The target is a bacterial DNA-binding transcriptional regulator of the IscR family.

Target sequence: MKISSKFTVAVHTLLCIYRFKKEYKVTSDFIAGSTGVNPVIIRRTLISLKAAGLVNVAAGTGGAELAVKPEDFTLFDIYKASGSMEENIFGFHEQPNPACPVGKNIHNILDSHLADAQKAFEQKLATVKFSDLAAELKKAESARSGTQLRT

Starting minibinder: SVPEDIIDVADDVIKETYKYFKKKGDEEVVRRYLIFREKRRKGEATYQDRLDMLELQYAKALKDPEFNKELADLLKELIEIFEKALQ

Predicted structure:
């Protein structure tokens, strides 16, 4: 099972909003240019982020801006906001045979372990603040500039 | 009911997917889209009209390995939304 690209698109969208708000009107078309995905995907993403209270989106063709300080939300908040939580890391086959002792009992045996693994995954995402990513981006930009003199 | 901004996304997805299949020469998608577009222009497009377009486009997308995965996933999500709204 793989995690949907909804999450990484949402993170990329928020980083674009953070990085470029002072220089540009950060619209779905602008973000689409950076992410390489269709603008309609960005529009859907912005609806989800707005519903979760992470962004404000101006009416019409207006741009987006963060609604929460970068240090006040995490990758787990973004994971929830993007709709990614509706798909657990693990899928489960739908019709184990109850006439088999293994099939009868597989949920009883396995379910709590899968739930614990899912929770550990979510808790790990919760340790990363959005401001951490923003700082890493700034550091990456400075390192690239530092290899070439700007006079 | 379906929120207005989701209806707008659905109509945009239907249009983007139409453009893709028009370039591929899919006459069924083109014909059905033109009917849908006229209903939309008149303010007469229903939830069922949107669901019918989304289902056609998703079925075509599943048969096309070059079709964009993110758009296919969004088509599926929108189908589920409109199905729930029509229950």

All structures and outcomes described here are computed predictions, and none comes from an experiment.

What does K69Y do to the starting binder, our first parent? K69, on binder helix 4, only grazes target K2. The mutant ranks far lower and has no reliably predicted position on the target. So faint an original contact does not explain the drop.

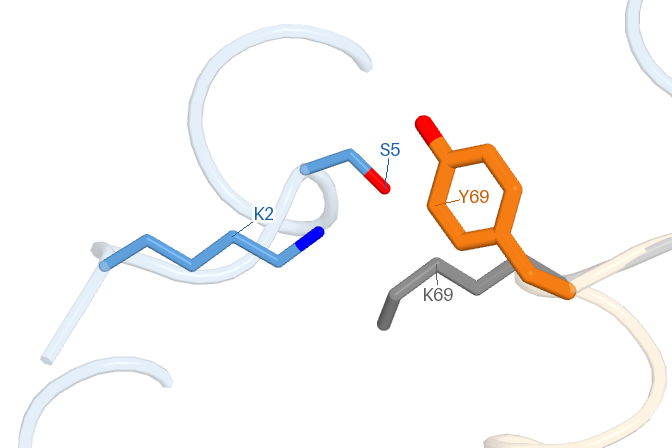
K69Y laid onto the parent's pose, with the old side chain gray, the new one orange and target K2 and S5 blue. These views use one predicted model apiece and draw its polar contacts as dashes; some don't hold up in repeat predictions, and the text doesn't count them.

How does D73E fare, lengthening a helix 4 acid that has no lasting contact with the target? The ranking is about the same, and the parent stays. E73 finds no steady partner either. Binder E77 loses its salt bridge to target K6, which suggests that this pairing is dispensable.

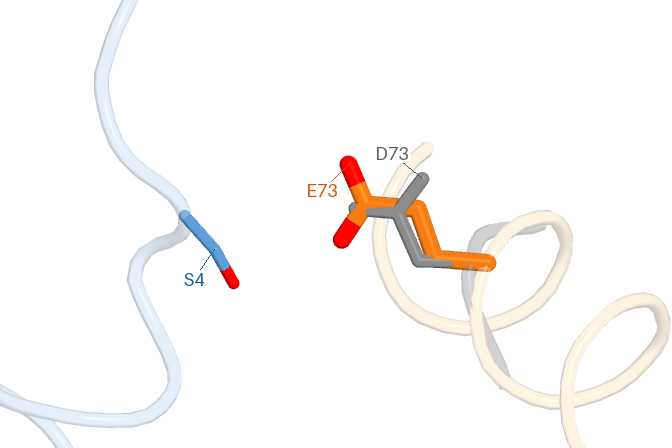
D73E beside target S4.

What comes of D5N+I6L on helix 1, where D5 rests against target I47 and I6 against target R44 and I47? This mutant ranks lower, with no dependable docking. Removing a negative charge near a basic surface may hurt, as may altering the side-chain branching, but the edits cannot be separated.

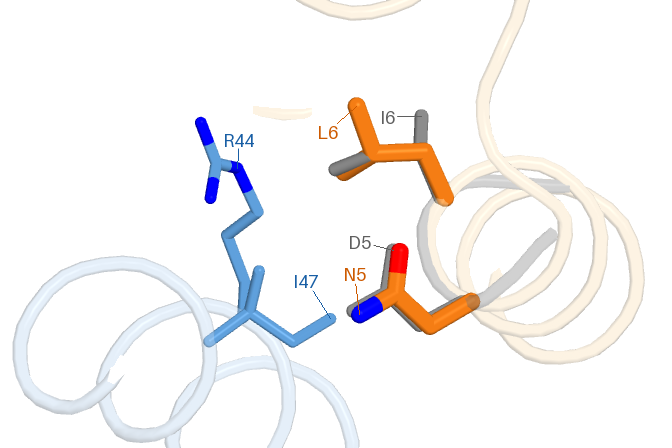
D5N+I6L laid onto the parent's pose, with target R44 and I47.

Binder L71 touches target I41, while binder E77 forms salt bridges with target K6 and R44, so what follows from L71I+E77R? It ranks lower. The binder sits differently, with I71 against target I47 and R77 against the similarly charged target R43. Repulsion is a plausible cause, though L71I may contribute.

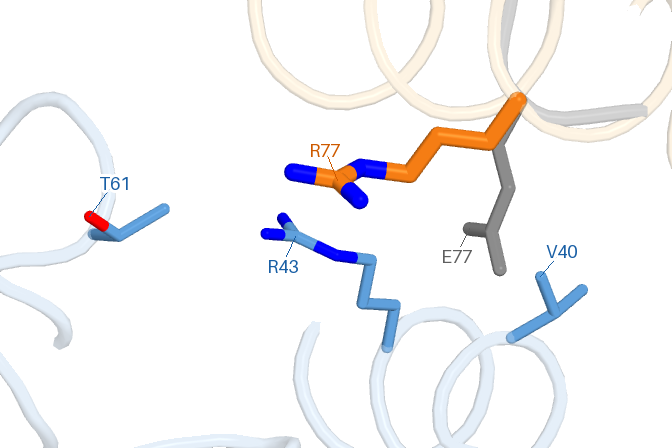
E77R with target V40, R43 and T61, the parent laid onto the mutant's pose.

What if D5F puts an aromatic ring where the binder's aspartate meets target I47? The result ranks far lower, and its placement is uncertain. Although isoleucine is a hydrophobic neighbor, the ring may be too bulky here, or the lost charge may matter.

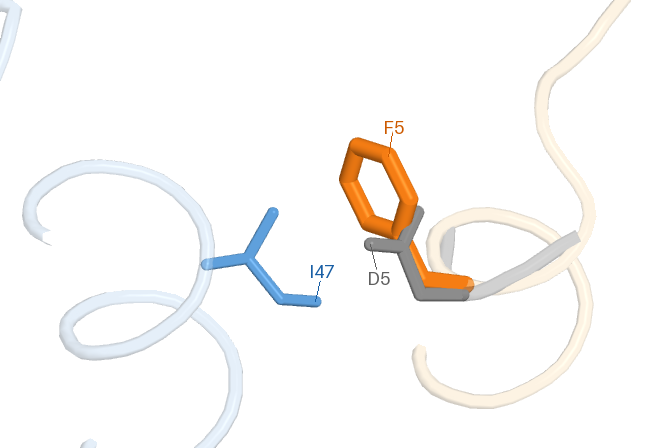
D5F laid onto the parent's pose, with target I47.

How about V9R, at a helix 1 valine lying against target R44? The mutant ranks far below the parent, and no convincing complex emerges. A long, positive side chain probably crowds this spot and repels the target's arginine.

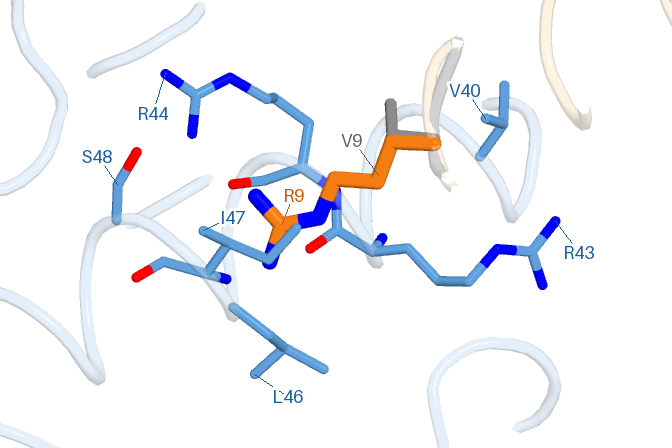
V9R laid onto the parent's pose, among target residues including V40, R43, R44 and I47.

Where does D5N+I6H land, given that both original residues touch target I47 and I6 also meets target R44? It ranks far lower and lacks a trustworthy pose. Since D5N+I6L costs less, binder position 6 seems to tolerate an aliphatic side chain better than a polar ring.

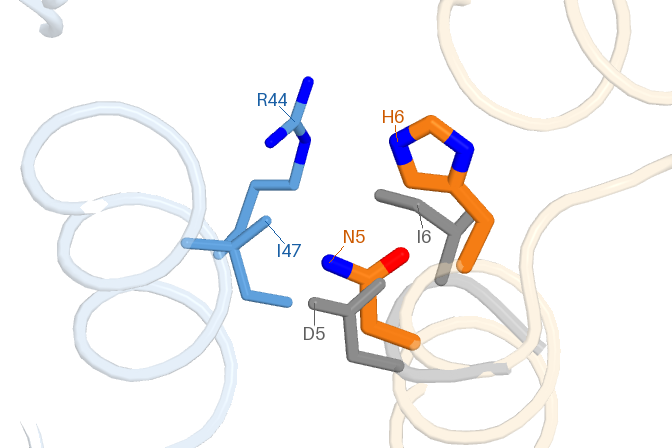
D5N+I6H laid onto the parent's pose, with target R44 and I47.

What happens when D5L+E77N replaces two binder acids, one touching target I47 and the other paired with target K6 and R44? The pair ranks far lower, leaving the binding mode unresolved. Losing negative charge against a basic patch is a likely reason, although neither edit can be blamed alone.

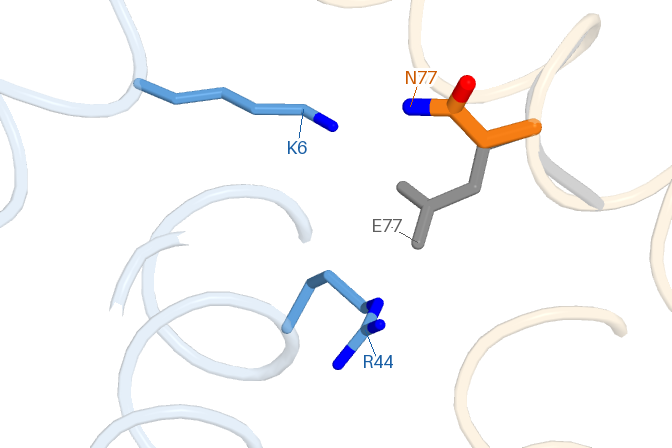
E77N laid onto the parent's pose, with target K6 and R44.

What does V9L+L62Q bring, enlarging the valine next to target R44 and changing a helix 3 leucine with no steady target contact? The mutant ranks higher and becomes the parent. Binder L9 reaches target V40, R44 and I47, and binder E16 gains contact with V40, while Q62 stays out of the interface. Binder I6 lets go of target R44, and binder E77 of target K6. Leucine probably fills the space better without arginine's charge, but its effect is not isolated from L62Q.

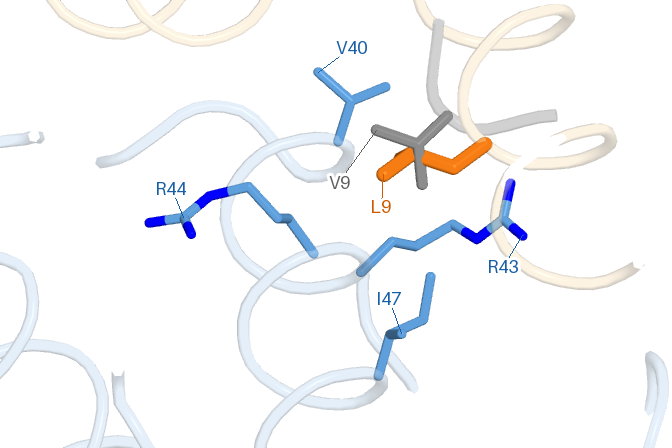
V9L with target V40, R43, R44 and I47.

Does L34K matter, at a helix 2 position that does not regularly meet the target? The ranking is essentially unchanged, and the edit is not kept. The lysine has no steady target partner either, which probably explains the indifference.

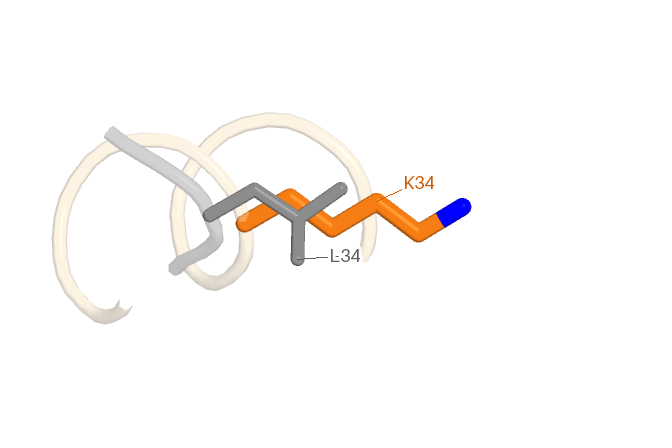
L34K, with no target residue near enough to draw.

What is the effect of E80P, which puts proline in helix 4 in place of a glutamate with no lasting target contact? It ranks higher and is carried forward. P80 makes no steady contact itself, but binder E16 gains packing and a hydrogen bond with target N38. Target V40 picks up binder D12 while losing binder L9 and L74. Proline often disturbs helices, so it may subtly reseat the binder, though the contacts do not establish a cause.

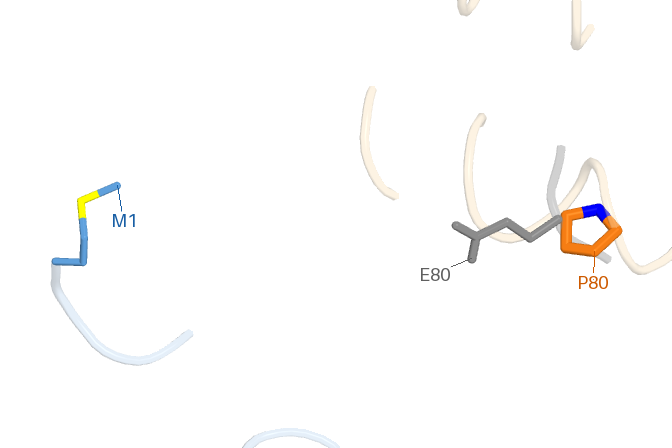
E80P with target M1.

And P3S, in a binder loop that has no consistent contact with the target? This mutant is about level with the parent, which is retained. S3 likewise stays unengaged, and a new salt bridge between binder D5 and target K50 brings no evident benefit.

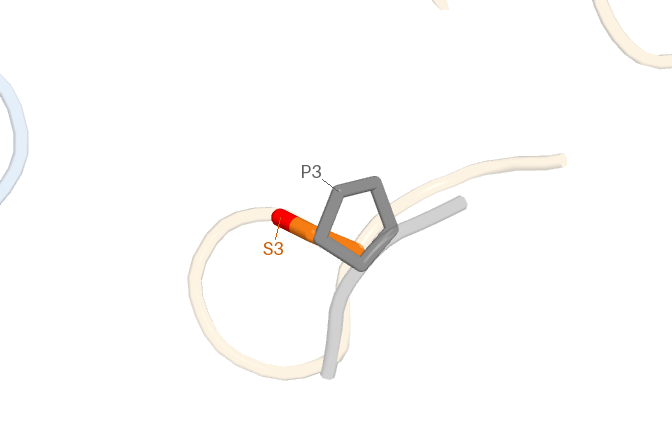
P3S, with no target residue close enough to show.

Binder L9 now lies against target R43, R44 and I47, and binder L74 against target I41 and R44, so how does L9W+L74W do? It ranks far lower, and the binder cannot be placed with confidence. Two tryptophans probably overfill the space around R44, although either one could be responsible.

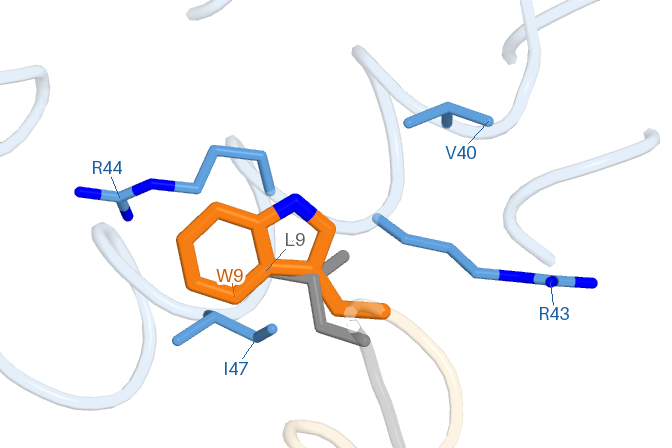
L9W with target V40, R43, R44 and I47.

What about E77V, at the binder glutamate that pairs with target R44? On its own, this edit ranks far lower and yields no reliable pose. Valine cannot form the salt bridge and is also less suited to a helix. Every mutant that replaces E77 ranks lower, supporting the inference that an acid is needed here.

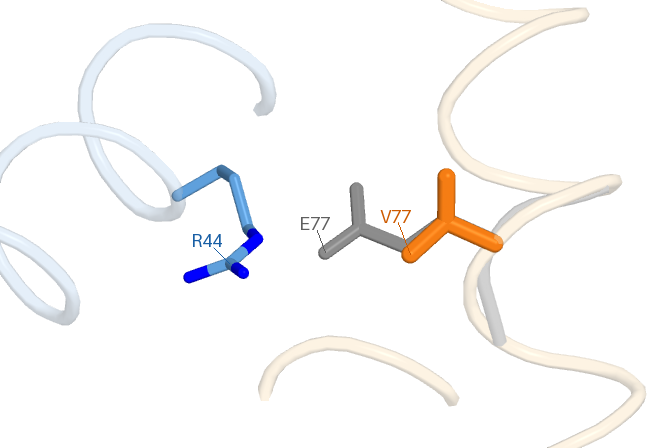
E77V laid onto the parent's pose, with target R44.

How does the design respond to E70W, where the helix 4 glutamate leans on target I41? The mutant ranks far lower. W70 keeps I41 and adds target S5 and K6, but binder L9, D12 and L71 lose their packing against target R43, V40 and N38, respectively. The ring may win local contact at the expense of the wider fit, and the missing charge could also count.

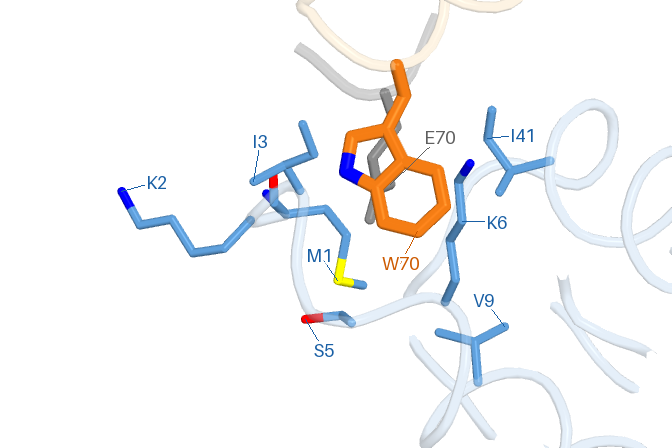
E70W among target residues including S5, K6 and I41.

What changes with V13L, which extends a helix 1 side chain touching target V40? This one ranks higher and takes over as the parent. L13 still meets V40, while binder D12 no longer does. With no new partner to explain the gain, a snugger fit or leucine's greater preference for helices may be responsible.

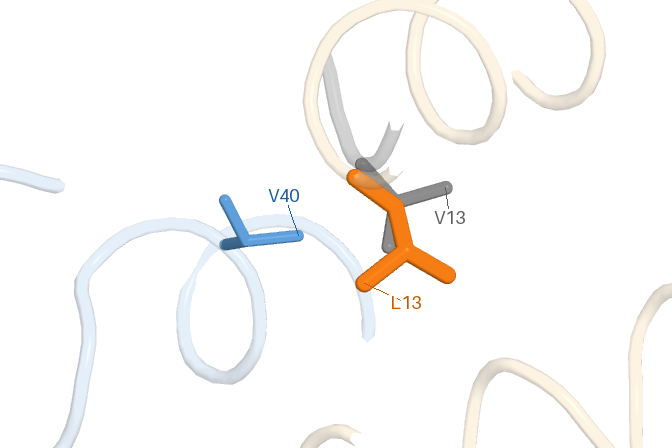
V13L beside target V40.

What results from L74D, which puts an acid where the binder's leucine rests on target I41 and R44? It ranks far below the parent. The binder adopts another pose, in which D74 touches target V40 and forms salt bridges with target R43 and R44. Those charge pairs apparently cannot replace the leucine's hydrophobic packing.

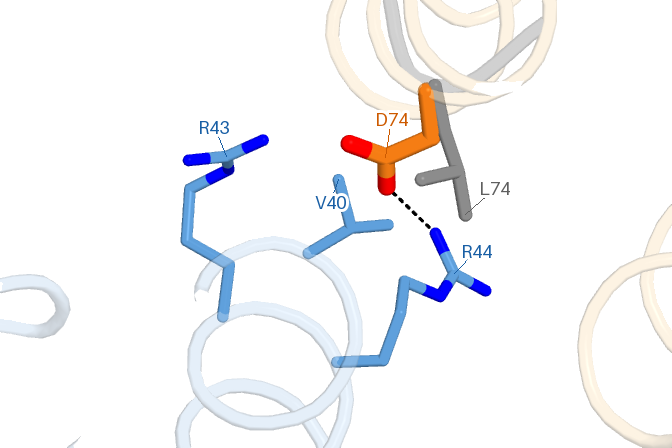
L74D with target V40, R43 and R44, the parent laid onto the mutant's pose.

The best design overall carries V9L+V13L+L62Q+E80P. It ranks far higher than the starting binder, and its interface is confidently predicted.

Final sequence: SVPEDIIDLADDLIKETYKYFKKKGDEEVVRRYLIFREKRRKGEATYQDRLDMLELQYAKAQKDPEFNKELADLLKELIPIFEKALQ

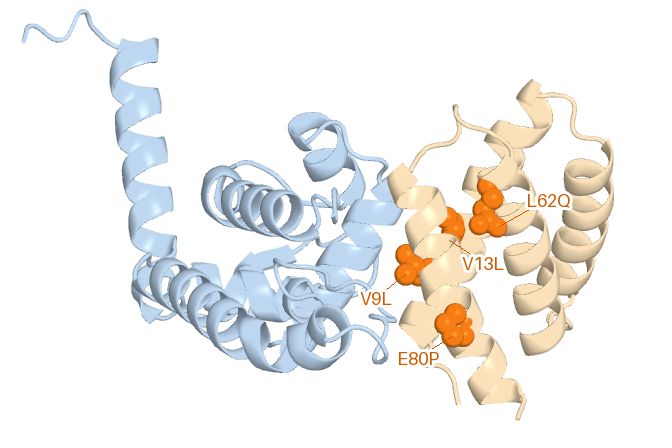
The whole final complex, with the target pale blue, the binder pale orange and the side chains changed by V9L+V13L+L62Q+E80P as orange spheres.

The predictions favor a binder that lays helices 1 and 4 against the target's stretch from N38 to I47, combining medium-sized aliphatic side chains with acids. On helix 1, they favor leucine at position 9 against target R43, R44 and I47, leucine at 13 against target V40, and isoleucine at 6 against target I47. On helix 4, L71 covers target N38, V40 and I41, and L74 covers target I41 and R44. The target's arginines thus serve as packing surfaces as well as charges.

Around this core, binder E77 pairs with target R44, binder D12 pairs with target R43, and binder E16 hydrogen-bonds to target N38, although D12 and E16 are untested by edits. Binder D5 and E70 appear best left acidic, and proline at 80 seems to help indirectly. The predictions disfavor aromatic bulk at the interface positions tried, positive charge facing the target's arginines, removal of the interface acids, and trading a packed leucine for a charge, even one that makes new salt bridges.